# A nanobody against a bacterial DUF2442 protein

The target is a bacterial DUF2442 domain-containing protein, possibly a single domain of it. Every structure and binding effect described here is a prediction from computation, with no measurement behind it.

Target sequence: MAAAERRHTRAIAWDHTGDGVVPYRATIDGRVHEIRINDFPAEPLYTLLVDGEEVEDLDDWPVAWTRPATPQALLDKLANAKRT

Starting nanobody: QVQLQESGGGLVQAGGSLRLSCAASGRTVSINSIGWFRKAPGKEREFVAAIRLIDGVLYYADSVKGRFAFSRDNAKNTVYLQMNSLKPEDTAVYYCVALVKYIIGSSKKFKIVYWGQGTQVTVSS

Numbering runs sequentially along each chain, without an antibody numbering scheme. Target residues are marked as such; all others belong to the binder.

The starting design gathers S33, F37, F47, A50, V97 and L99 around F40 in a target loop. CDR3 lays Y102, I104, F110 and I112 against L78 in a target helix. K101 and K111 form salt bridges with target D39, and R45 with target D60. Each step modifies the incumbent, the best design so far, and is compared with it.

## The target loops and the helix beside them

The first step is A50S/K111P. A50 rests on target F40 and P41, while K111, besides its salt bridge, hydrogen-bonds to the backbone of target G20 and I37. The modelled interaction gets weaker. S50 keeps the alanine's contacts, but P111 only packs on target G20, V21 and I37. Proline has neither a backbone NH nor a charge, so the missing polar links are the likelier cause.

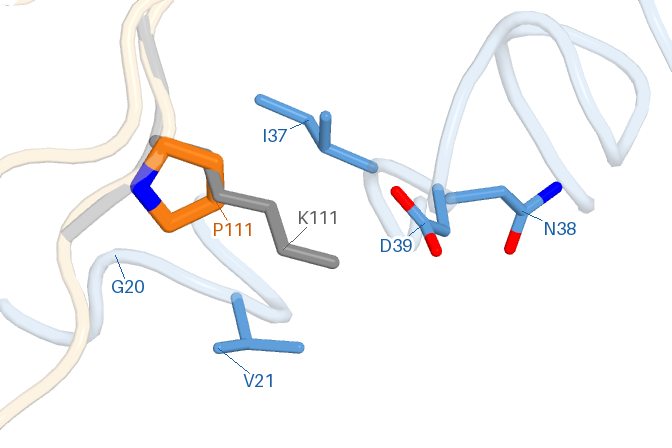
K111P near target G20, I37 and D39, with the old side chain gray, the new one orange and target residues blue. Here and below, any dashes link polar atoms that lie close in one sampled model; the description keeps to bonds found in a majority of the models.

S30Y/K101F replaces a CDR1 serine with no steady contact and a lysine paired with target D39. The prediction stays about level, and the incumbent stands. Y30 hydrogen-bonds to the backbone of target A81 and packs on target R83, while F101 hardly reaches the aspartate. The new contacts may offset the lost salt bridge.

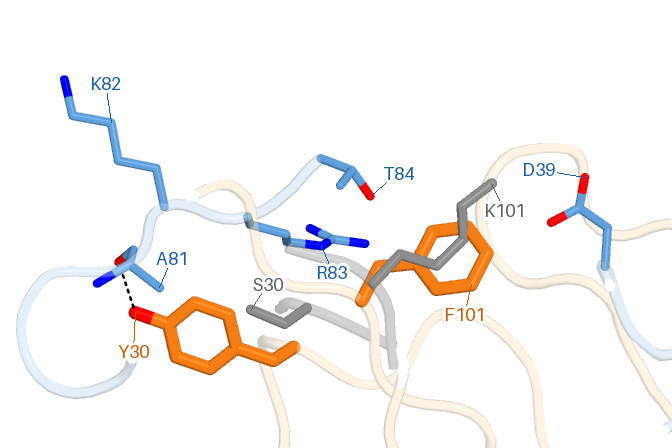
S30Y and K101F with target D39 and A81 through T84.

Y59E/I104E changes a tyrosine lying on target P41 and A42 and an isoleucine against target K77 and L78. The predicted loss is large, and the complex cannot be placed reliably. Glutamate is a poor substitute at either hydrophobic contact, since covering its charge costs hydration, but either replacement could be responsible.

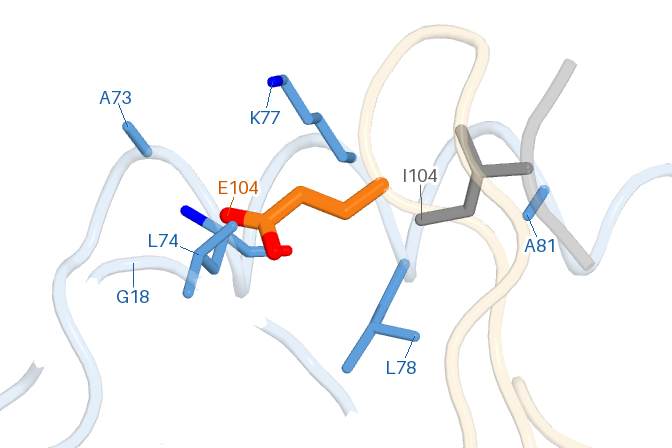
I104E, overlaid on the incumbent's pose, near target L74, K77 and L78.

In S33G/Y102N, the original serine hydrogen-bonds to the backbone of target F40 and touches target P41, and the tyrosine covers target L78. By the model, this variant is far less likely to bind, and no dependable pose emerges. Removing a hydroxyl from one patch and a ring from the other may loosen both together.

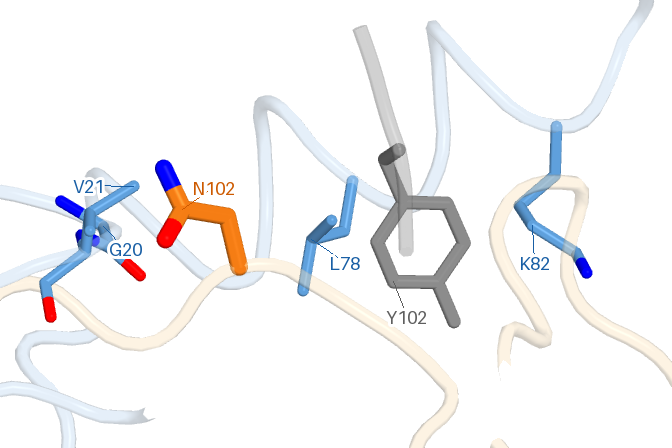
Y102N, overlaid on the incumbent's pose, near target L78 and K82.

Next is L99V/K109R. L99 lies against target D39 and F40, and K109 only grazes target G20 and V21. The variant is inferior by the score. R109 stays as marginal as the lysine, while V99 keeps target F40 but loses target D39. Valine's shorter reach may matter, though the pair leaves this unresolved.

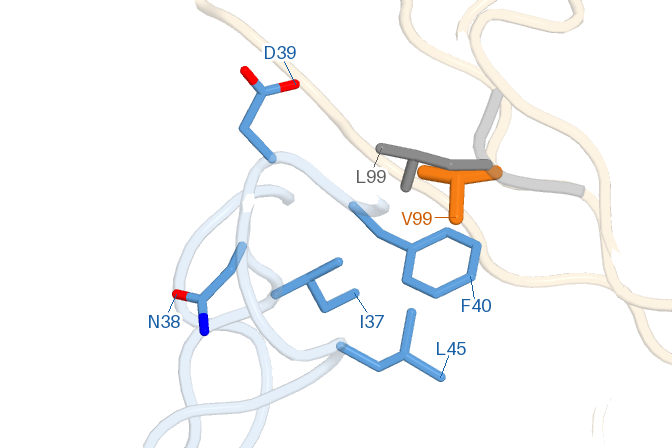
L99V beside target D39, F40 and L45.

## CDR1 and the edges of the loop patch

R27M/K111R alters the arginine that hydrogen-bonds to the backbone of target L78 and the lysine linked to target G20, I37 and D39. Predicted binding is essentially unchanged. M27 packs on target K82. R111 loses the salt bridge but keeps both hydrogen bonds, which suggests that these matter more than the ion pair and fits the proline result.

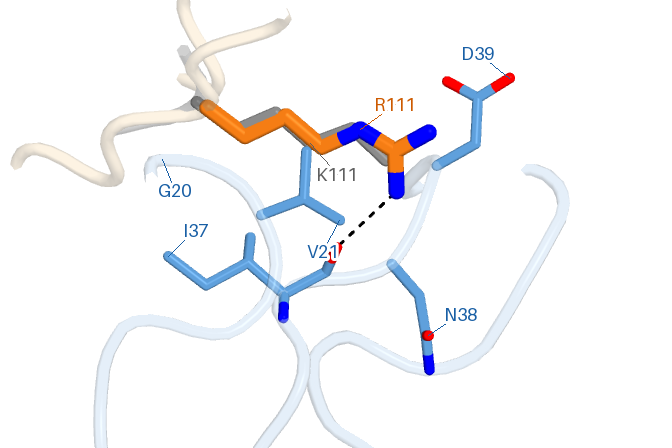
K111R among target G20, V21, I37, N38 and D39.

R27V tests that same arginine, bonded to target L78, on its own. The score hardly moves. V27 makes no steady contact, so the hydrogen bond appears dispensable in this design, perhaps because water can replace it.

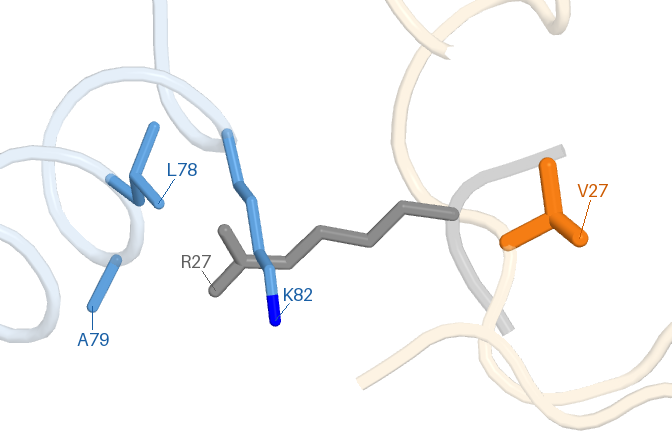
R27V near target L78, A79 and K82.

R27L/Y59R again replaces the partner of target L78, along with the tyrosine on target P41 and A42. There is no clear predicted gain or loss, so the starting design remains the incumbent. L27 finds no lasting partner, and R59 hydrogen-bonds to the backbone of target P41. R52 takes over from K111 in pairing with target D39, and L99 loses its packing. The new polar contacts may balance these losses.

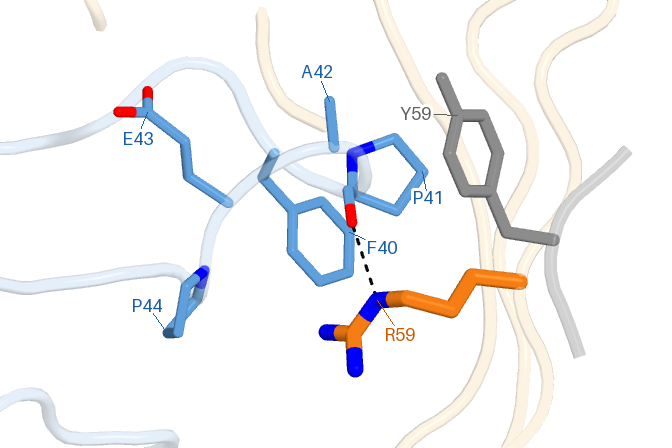
Y59R beside target F40 through P44.

S30Y/K109I replaces the unengaged serine and the lysine that skims target G20 and V21. The modelled interaction gets stronger, and this becomes the incumbent. Y30 packs on target K82, I109 on target V21, and V113 now reaches target Y46. A ring suits a lysine's hydrocarbon stem and isoleucine suits valine, so both replacements may contribute.

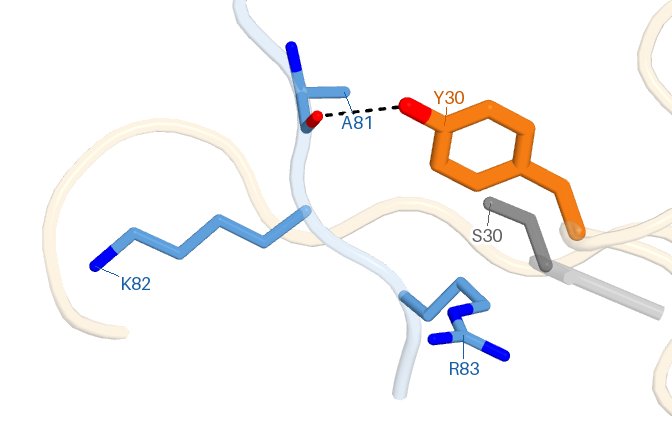
S30Y with target A81, K82 and R83.

V29Y/Y30H changes a valine without steady contacts and the tyrosine now on target K82. The model rates it about equal, and neither replacement is kept. Y29 merely brushes target R83, H30 packs on target A81 and K82, and I109 slips off target V21. Histidine seems able to supply a similar flat surface here.

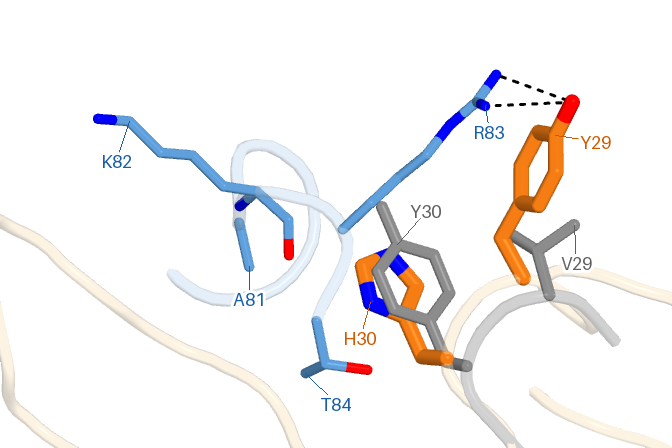
V29Y and Y30H beside target A81 through T84.

S33Y/I109K replaces the serine bonded to target F40 and the isoleucine on target V21. A large predicted loss follows, with no trustworthy pose. Earlier designs dock with K109, so suspicion falls on Y33, which may be too bulky for the serine's place.

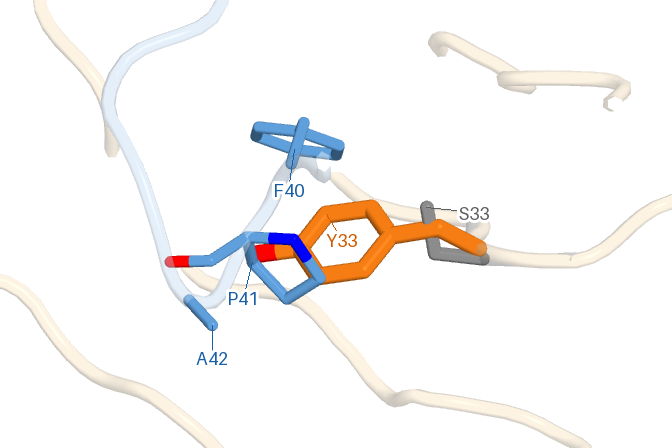
S33Y, overlaid on the incumbent's pose, near target F40, P41 and A42.

## CDR3 and the hydrophobic surface

Before N32Y/I112F, N32 has no steady partner and I112 makes only slight contact with target L78 in the incumbent. The variant is more likely to bind, by the model, and both replacements are carried forward. Y32 packs on target D39, F112 spans target T70 and L78, and V97 gains target L45. The rings plausibly fill space that the smaller residues leave open, though their shares cannot be separated.

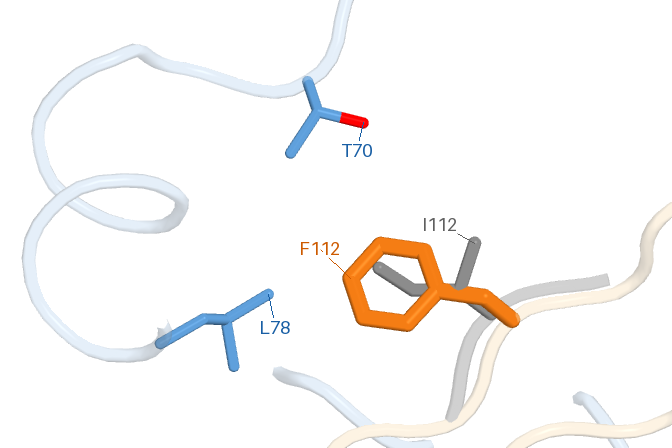
I112F with target T70 and L78.

R27F/I104V changes the arginine bonded to target L78 and the isoleucine now lying across target K77, L78 and A81. The result is a predicted loss. F27 packs on target K82, while V104 retains only target A81. Because position 27 has tolerated other replacements, reduced coverage of the helix is the likelier reason, although the ring could also contribute.

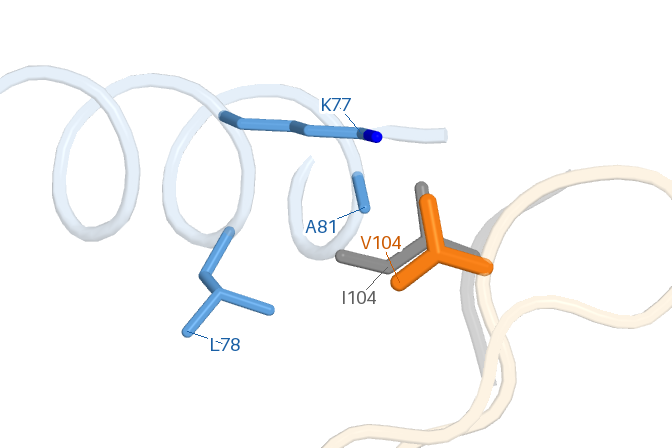
I104V against target K77, L78 and A81.

V113I enlarges a residue resting on target L45 and Y46. The modelled interaction holds steady, and valine stays. I113 adds target I37 to those contacts, so there appears to be room for another carbon but little benefit from it.

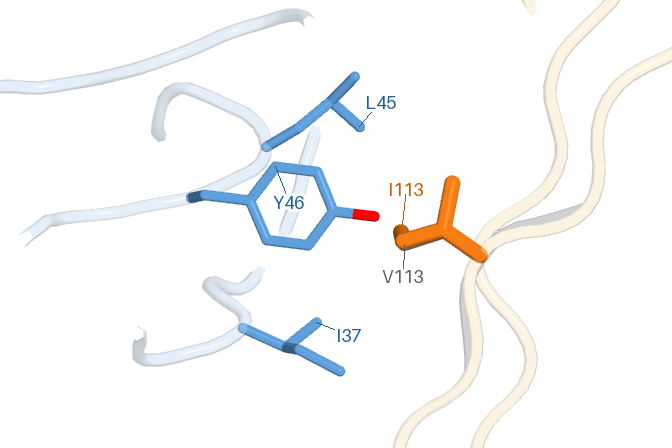
V113I among target I37, L45 and Y46.

S33A/F112L removes the hydroxyl bonded to target F40 and the ring on target T70 and L78. The variant is far inferior by the score. The pose shifts, putting A33 on target L78 and L112 on target Y46, while Y30, Y32 and F37 each lose packing. Earlier designs hold their pose with an aliphatic residue at 112, so the serine's hydrogen bond may be what keeps the binder in register.

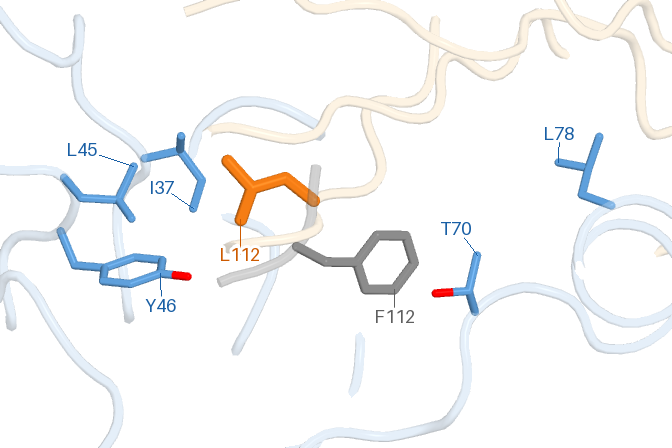
F112L with target I37, L45, Y46, T70 and L78.

R27Y/V97Q replaces the arginine at target L78 and a valine packed on target F40 and L45. Predicted binding weakens. Y27 meets target K82, and Q97 keeps only target F40. Nearby, S33, F37 and F47 each lose a packing contact. A polar amide probably fits this hydrophobic cluster poorly, though Y27 cannot be excluded.

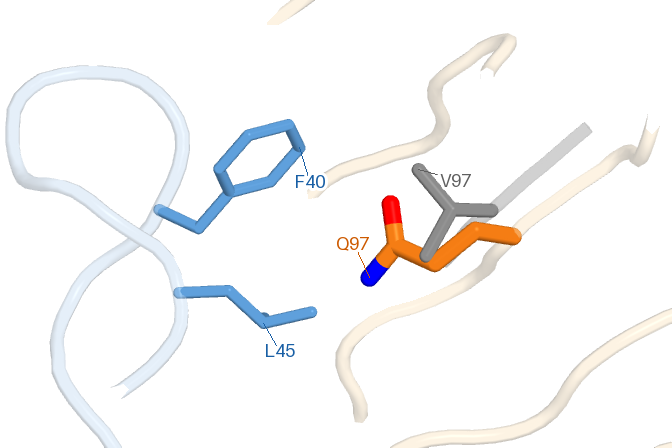
V97Q beside target F40 and L45.

F110A shortens a side chain that packs on target G20, L74 and L78. This gives a predicted gain, and the variant becomes the incumbent. A110 scarcely reaches those residues, I104 loses target A81, and K111 loses target V21. The contacts do not explain the improvement; relief of crowding is one possibility.

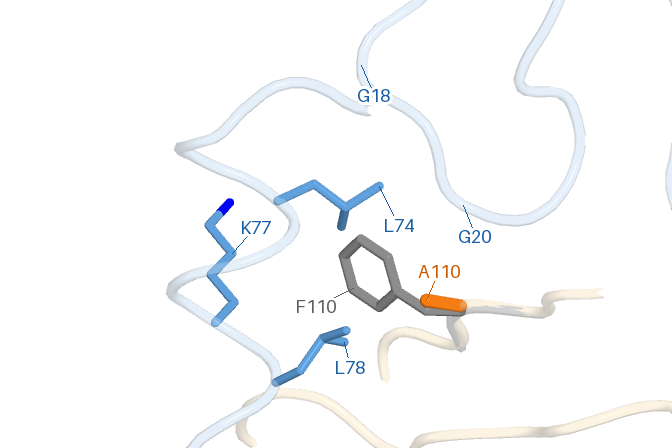
F110A near target G20, L74, K77 and L78.

## The resulting complex

The best design overall carries S30Y/N32Y/K109I/F110A/I112F. It is far superior to the start by the score, with a confidently predicted interface. In this model, I103 also forms a backbone hydrogen bond with target K82 and packs along target K82 through T84.

Final nanobody: QVQLQESGGGLVQAGGSLRLSCAASGRTVYIYSIGWFRKAPGKEREFVAAIRLIDGVLYYADSVKGRFAFSRDNAKNTVYLQMNSLKPEDTAVYYCVALVKYIIGSSKIAKFVYWGQGTQVTVSS

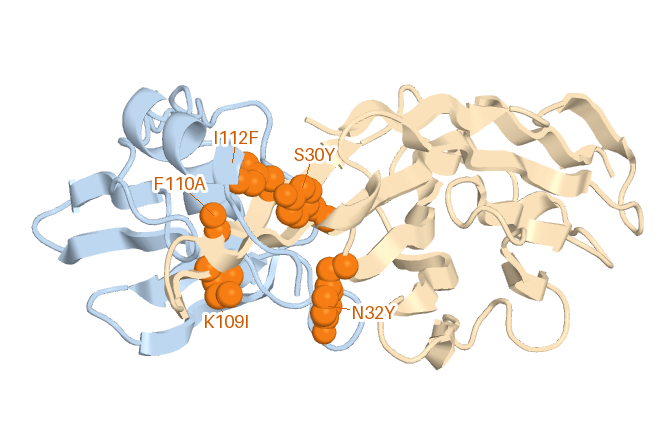
The final complex, with the target pale blue, the binder pale orange and side chains that differ from the start shown as orange spheres.

## What the target asks of a binder

The predictions favor a largely hydrophobic cradle for target F40, P41 and L45, built from F37, F47, A50, V97, L99, V113 and W115. They favor serine at 33, small and able to hydrogen-bond to the target backbone, and lysine or arginine at 111 to keep the bonds to target G20 and I37. Salt bridges to target D39 and D60 persist, although individual links to target D39 seem replaceable.

Along target L78, the models prefer Y102, a full-length I104 and an aromatic ring at 112, but alanine over phenylalanine at 110. Rings at 30 and 32 and isoleucine at 109 extend the packing to target K82, D39 and V21, respectively. Position 27 accepts several aliphatic side chains without predicted benefit.

The changes to avoid, inferred mostly from paired replacements, are any of those tried at 33, proline at 111, shorter side chains at 99 or 104, and polar or acidic groups in the packing at 59, 97, 102 and 104, with arginine at 59 a tolerated exception.